# Side-chain substitutions in an antibody Fv against Pcc1

The target was transcription factor Pcc1 from a Desulfurococcaceae archaeon.

Target sequence: MRLGITYRVRADSSVLNALHRALVPEILSLPSTCTGEVSTTQSDLVILVECSSLSKLRAVNNNLIGLVILLLRIVGELSNDRDST

Starting Fv, numbered sequentially along each chain: VH: DVQLQESGPSLVKPSQTLSLTCSVTGDNENSPVESWIRKFPGNRLEYMGFVLNDGTAIYNPSLKSRISITRDTSKNQYYLDLNSVTTEDTATYYCANGALVYWGQGTLVTVSA VL: DIVLTQSPATLSVTPGNSVSLSCRASQSIYDALHWYQQKSHESPRLLIKYVSNRLSGIPSRFSGSGSGTDFTLSINSVETEDFGMYFCQQTFDILKTFGGGTKLEIK

Computed backbone of the complex, before any changes:
């Protein structure tokens, strides 16, 4: 069984580039039964993940969602200091 | 164990629509993303676009007005339609998963009068 | 559009010698660069993802390096089974693009 999930994050291009760079190591560390990719457009970051089982996809999903939320929070705090001008 | 295979006509006349089918067999699974790629004479590869599970498709802008990629999840089949073909559309057409790890064997389509 | 320019177009080598294949991107793609091999009458085969990460089953004589805009695929001690086409491909943009390819042929 092959199961997949797509994440789509909309943000400014600088935020998307930072997320892209931070997420590549997570894609490279996926279990051997999973494949993944991260890519960007001008307004979106897209993460694709396919796994051979629901249990593996769920574990990967939990890890990726947690990391994306953490990274968005860190980047948002840095941007807020600049955007307050 | 997952296999992809392209099928369709090997010869199409100019101005007609090129229609190909990608069949996924093996583990009877639904792939979340299916892509189409073509290889021209002279060995240039072109990513044509992909379709998601929900039917959302994203296309190469060079093909936007002529291309349609769709799916039938009940049959594990994915479809490429390319309208108004010319001899420049002669190529070997491949289907593949979203990460381009699993590829079909390819089917040569010749466009000639 | 992110253009990938591969050089040389053709590379003739005697088995046992080593080669390097170049891929240059029209803009920074960081490390989102991958390498494929395609032998005659076969489908493309992913060799290396994200610059330097060999897929399982790919011989260690294949290695990749680079970052940003300049990338290299190296093949140490070329074997007769290695002859064919080699393509680079980027995934920084959702609309993936391929390089023009390098043909590796026997000298």
């Amino acid at each position: 069984m092959r199961l997949g999930i797509t994440y789509r994050v909309r943000a400014d291009s600088s935020v998307l580039n930072a997320l892209h760079r931070a997420l590549v190591p997570e894609i490279l560390s996926l279990p051997s039964t999973c494949t993944g990719e991260v890519s960007t457009t001008q307004s979106d970051l897209v993460i694709l993940v396919e796994c051979s089982s629901l249990s593996k996809l769920r574990a990967v999903n939990n890890n990726l969602i947690g990391l994306v939320i953490l990274l968005l929070r860190i980047v948002g705090e840095l941007s807020n200091d600049r955007d307050s001008t | 164990d997952v296999q992809l295979q392209e099928s369709g006509p090997s010869l199409v006349k100019p101005s007609q629509t090129l229609s190909l089918t990608c069949s996924v067999t093996g583990d009877n699974e639904n792939s979340p993303v299916e892509s189409w790629i073509r290889k021209f004479p002279g060995n240039r590869l072109e990513y044509m676009g992909f379709v998601l599970n929900d039917g959302t498709a994203i296309y190469n802008p060079s093909l936007k007005s002529r291309i349609s990629i769709t799916r039938d999840t009940s049959k594990n089949q994915y479809y490429l339609d390319l309208n108004s073909v010319t001899t420049e559309d002669t190529a070997t057409y491949y289907c593949a998963n979203g990460a381009l790890v699993y590829w079909g064997q390819g089917t040569l389509v010749t466009v000639s009068a | 559009d992110i253009v990938l320019t591969q050089s040389p177009a053709t590379l003739s080598v005697t088995p046992g010698n080593s080669v390097s294949l170049s891929c240059r991107a029209s803009q920074s793609i960081y490390d989102a660069l991958h390498w494929y091999q395609q032998k005659s009458h076969e489908s493309p085969r992913l060799l290396i993802k994200y610059v330097s990460n060999r897929l399982s089953g790919i011989p260690s004589r294949f290695s990749g390096s680079g970052s940003g805009t300049d990338f290299t695929l190296s093949i140490n001690s070329v074997e007769t089974e290695d002859f064919g086409m080699y393509f680079c491909q980027q995934t920084f943009d959702i609309l993936k693009t391929f390089g023009g390819g390098t043909k590796l042929e026997i000298k």

All structures and effects on binding were computed predictions, not measurements.

## Heavy E29→I

Heavy E29→I was predicted to be harmless. This CDR-H1 glutamate had only grazed target M1 and R2, and isoleucine made no steady contact, so there was probably little to lose. The starting design remained the current lead.

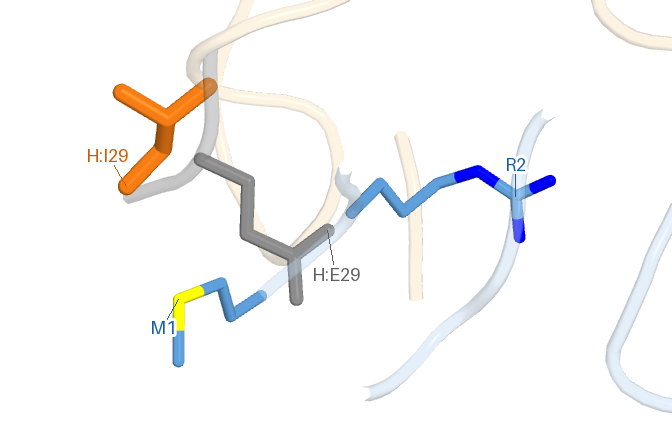
Heavy E29→I near target M1 and R2, with the old side chain gray, the new one orange and target residues blue. In every panel, a dashed line is a polar contact in that particular model; a bond that most other predictions lack is treated as absent in the text.

## Heavy N97→K and light T91→N

Together, heavy N97→K and light T91→N were predicted to be very harmful. Heavy N97 in CDR-H3 had hydrogen-bonded to target E50, and light T91 in CDR-L3 had rested against target E37. The mutant could not be placed reliably, and neither substitution could be blamed alone.

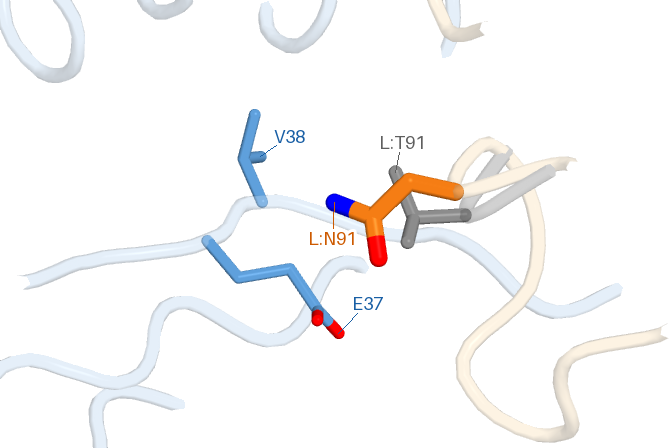
Light T91→N near target E37 and V38, with the mutant laid onto the earlier design's pose.

## Light Y30→N

Light Y30→N was predicted to be helpful and became the current lead. The CDR-L1 tyrosine had leaned on target R21, whereas asparagine hydrogen-bonded to target N17, H20 and R21. A compact amide, both donor and acceptor, seemed to suit this polar helix face. Light T91 and I94 also gained contact with target S39.

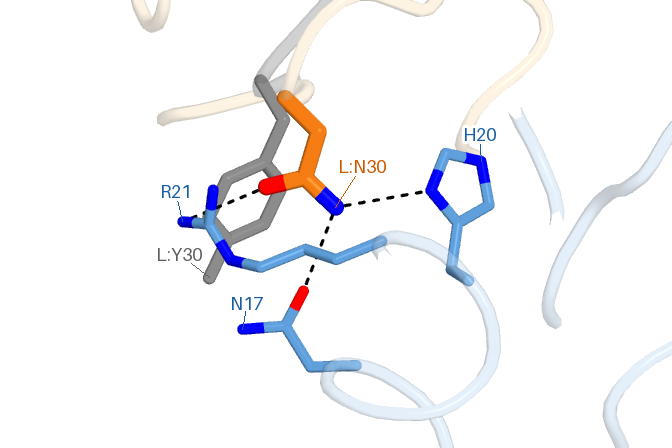
Light Y30→N with target N17, H20 and R21.

## Light D93→S and I94→R

The CDR-L3 pair light D93→S and I94→R was predicted to be harmful. Serine, like aspartate, only brushed target S39 and T40. Arginine kept isoleucine's backbone hydrogen bond to target T40 and its packing on T41 and V46, but lost S39 and approached target R8. Repulsion between the arginines may have contributed. Light T91 also lost its bond to target S39.

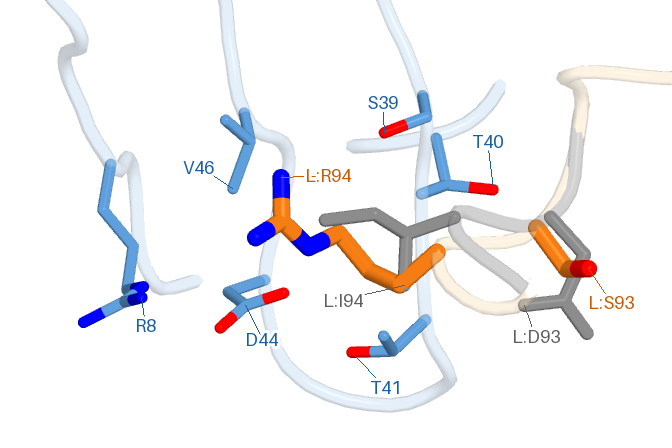
Light D93→S and I94→R with target R8, S39, T40, T41 and V46.

## Heavy Y102→N and light I94→K

Combining heavy Y102→N with light I94→K was predicted to be very harmful. Heavy Y102 in CDR-H3 had scarcely reached target R2, while light I94 had lain against target S39, T41 and V46. Another positive charge at light 94 was the likelier problem, but no dependable model of the complex emerged to check this.

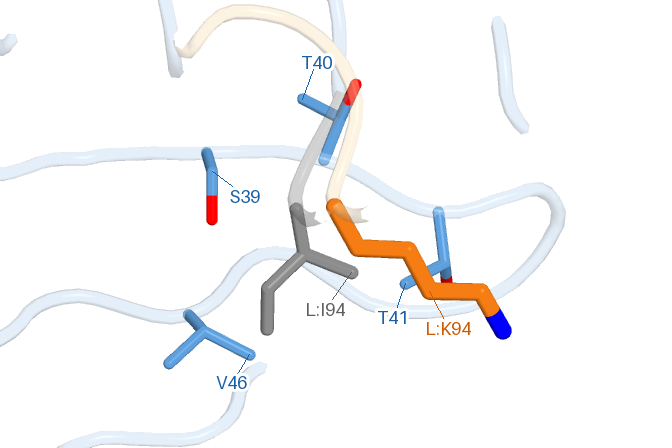
Light I94→K with target S39, T40, T41 and V46.

## Light Y50→N

On its own, light Y50→N was predicted to be very harmful, leaving the binding position uncertain. The CDR-L2 tyrosine had covered target V24, I27 and L28 and hydrogen-bonded to the backbone of target V38. Asparagine was presumably too small and polar for this hydrophobic patch.

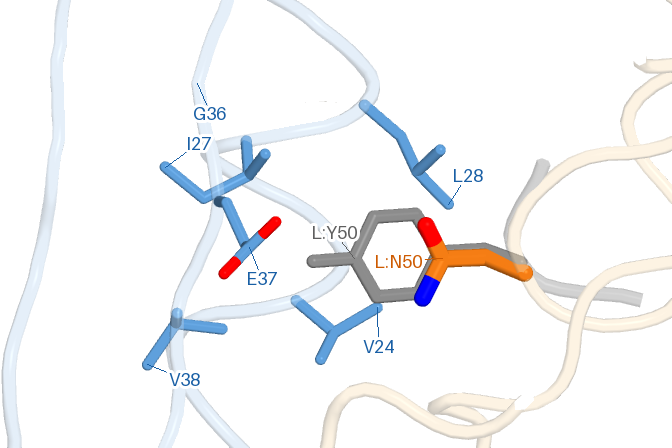
Light Y50→N with target V24, I27, L28 and V38.

## Heavy N28→H and light Y50→D

The mutant carrying heavy N28→H and light Y50→D was predicted to be very harmful to binding and had no reliable placement. Heavy N28 in CDR-H1 had been marginal, just reaching target R2. Replacing the light Y50 ring with a charge beside nonpolar target residues was the more plausible cause.

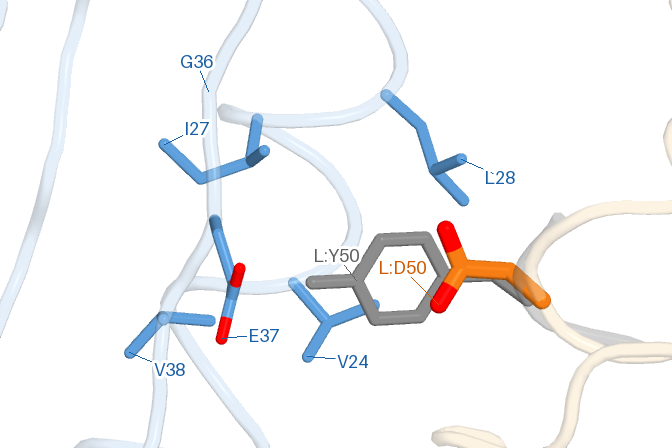
Light Y50→D with target V24, I27, L28 and V38.

## Heavy G98→S and light K96→P

Heavy G98→S with light K96→P was predicted to be very harmful, and the complex became uncertain. The CDR-H3 glycine had lightly touched target E37 and L48, while the lysine had formed a salt bridge with E37. Proline removed that charge and could have distorted CDR-L3, though its effect was not isolated.

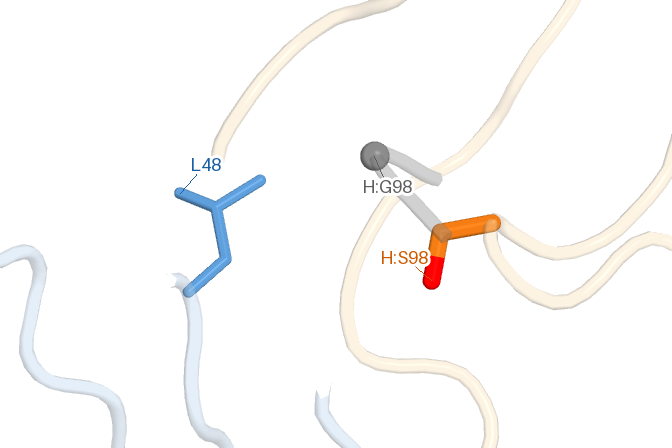
Heavy G98→S near target L48.

## Light I94→W

Light I94→W was predicted to be very harmful, with no trustworthy binding arrangement. Isoleucine had fitted against target S39, T41 and V46 while bonding to the T40 backbone. Tryptophan, though also hydrophobic, may have been too bulky there.

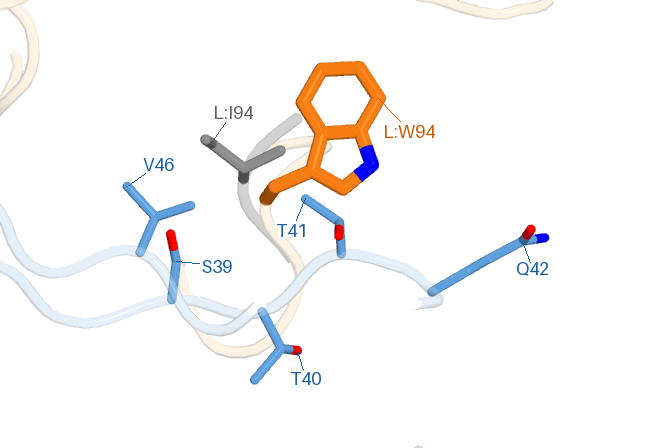
Light I94→W with target S39, T40, T41, Q42 and V46.

## Heavy L100→G and light T91→S

Heavy L100→G plus light T91→S was predicted to be harmless, and the current lead stood. Heavy 100 in CDR-H3 had no steady target contact either way. Serine loosened light T91's hold on target E37 and S39. Heavy S31 and N97 lost their bonds to target E50, and light K49 left target L28. New packing of heavy L52 on target L48 and light F92 on target T40 perhaps compensated.

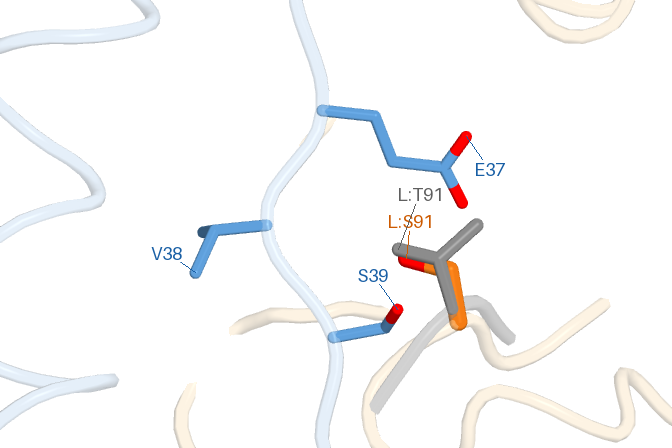
Light T91→S with target E37, V38 and S39.

## Light N30→D

Despite the similar shape, light N30→D was predicted to be very harmful. The asparagine had bonded to target N17, H20 and R21, but the mutant could not be positioned with confidence. Aspartate's side chain cannot donate hydrogen bonds, which may have mattered more than any attraction to R21.

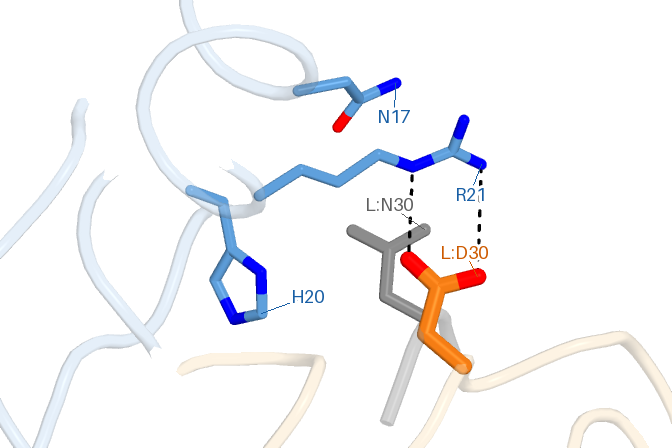
Light N30→D with target N17, H20 and R21.

## Heavy P32→N and G98→R

Heavy P32→N and G98→R were jointly predicted to be helpful, giving a new current lead with a shifted pose. In CDR-H1, proline's packing on target G4 and E50 gave way to an asparagine hydrogen bond with E50. Where glycine had hardly made contact, arginine lay on target L48 and formed a salt bridge with E50, plausibly suiting this mixed nonpolar and acidic surface.

Heavy S31 and N97 gave up their bonds to target E50, heavy L52 replaced V33 against target L48, and light N30 gained a bond to the target N17 backbone. Neither substitution earned separate credit.

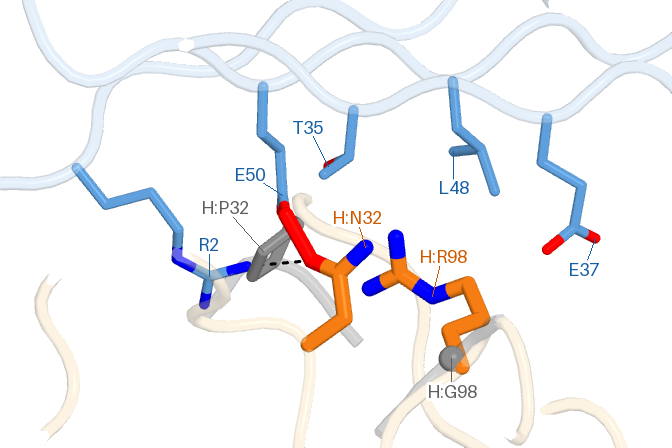
Heavy P32→N and G98→R with target E37, L48 and E50, the old binder laid onto the new pose.

## Light N53→D

Light N53→D was predicted to be very harmful. The CDR-L2 asparagine had skimmed target L28, whereas aspartate pressed against it, and light N30 lost its bond to the target N17 backbone. A charge beside leucine could have been costly, but the contacts did not fully explain so large a drop.

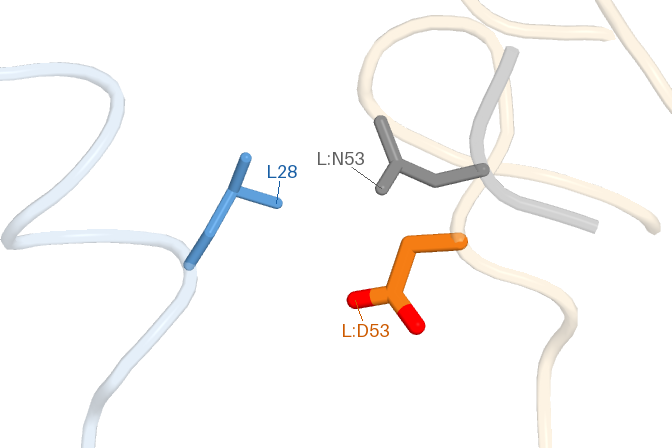
Light N53→D beside target L28.

## Light Y50→N in the shifted pose

Repeated on the current lead, light Y50→N was predicted to be harmful, though less severely than before. Tyrosine had covered target V24 and L28, while asparagine reached only L28, again suggesting that the patch needed a broad side chain.

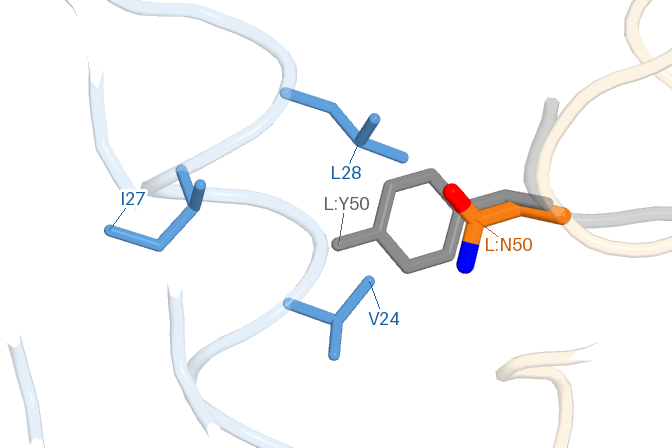
Light Y50→N with target V24, I27 and L28.

## Heavy A99→Q and light D93→R

Heavy A99→Q with light D93→R was predicted to be helpful and became the current lead. In CDR-H3, alanine had made no steady contact, and glutamine only brushed target T35. Unlike the barely engaged aspartate, light R93 hydrogen-bonded to target T40 and the T41 backbone and packed on T41. Its reach probably mattered more, although it was not tested alone.

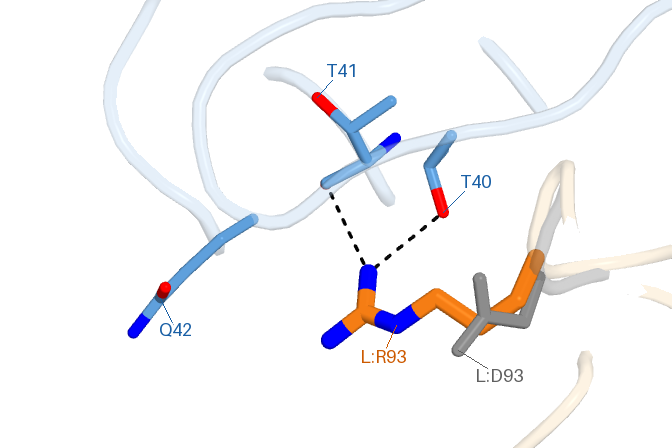
Light D93→R with target T40, T41 and Q42.

## The final design

The best design carried heavy P32→N, G98→R and A99→Q and light Y30→N and D93→R. It was predicted to bind far better than the start, with a confidently modelled interface.

Final sequence: VH: DVQLQESGPSLVKPSQTLSLTCSVTGDNENSNVESWIRKFPGNRLEYMGFVLNDGTAIYNPSLKSRISITRDTSKNQYYLDLNSVTTEDTATYYCANRQLVYWGQGTLVTVSA VL: DIVLTQSPATLSVTPGNSVSLSCRASQSINDALHWYQQKSHESPRLLIKYVSNRLSGIPSRFSGSGSGTDFTLSINSVETEDFGMYFCQQTFRILKTFGGGTKLEIK

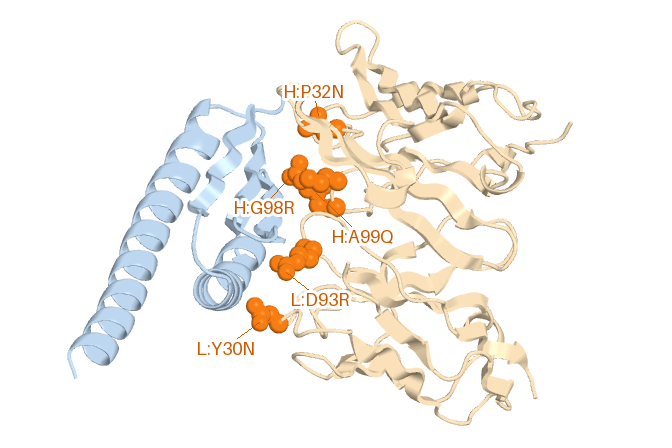
The final complex, with the target pale blue, the binder pale orange and side chains that differ from the start as orange spheres.

## What the predictions favored against Pcc1

On the target helix, the predictions favored a neutral amide at light 30 for target N17, H20 and R21, and tyrosine at light 50 over target V24 and L28.

On the target strands, they favored positive partners for the glutamates. In the final model, heavy R98 paired with target E37 and E50, and light K96 with E37. Heavy N53 also bonded to E50, heavy L52 covered target L48, and heavy N32 now rested on target R2.

Around target T40, they favored the backbone hydrogen bonds of light F92 and I94, a long hydrogen-bond donor at light 93, and a medium-sized hydrophobic side chain at light 94 against target V46.

The predictions disfavored aspartate at light 30 or 53, small polar residues at light 50, and tryptophan at light 94. Positive charge at light 94 and proline at light 96 also looked unfavorable, though they were only tested alongside other substitutions.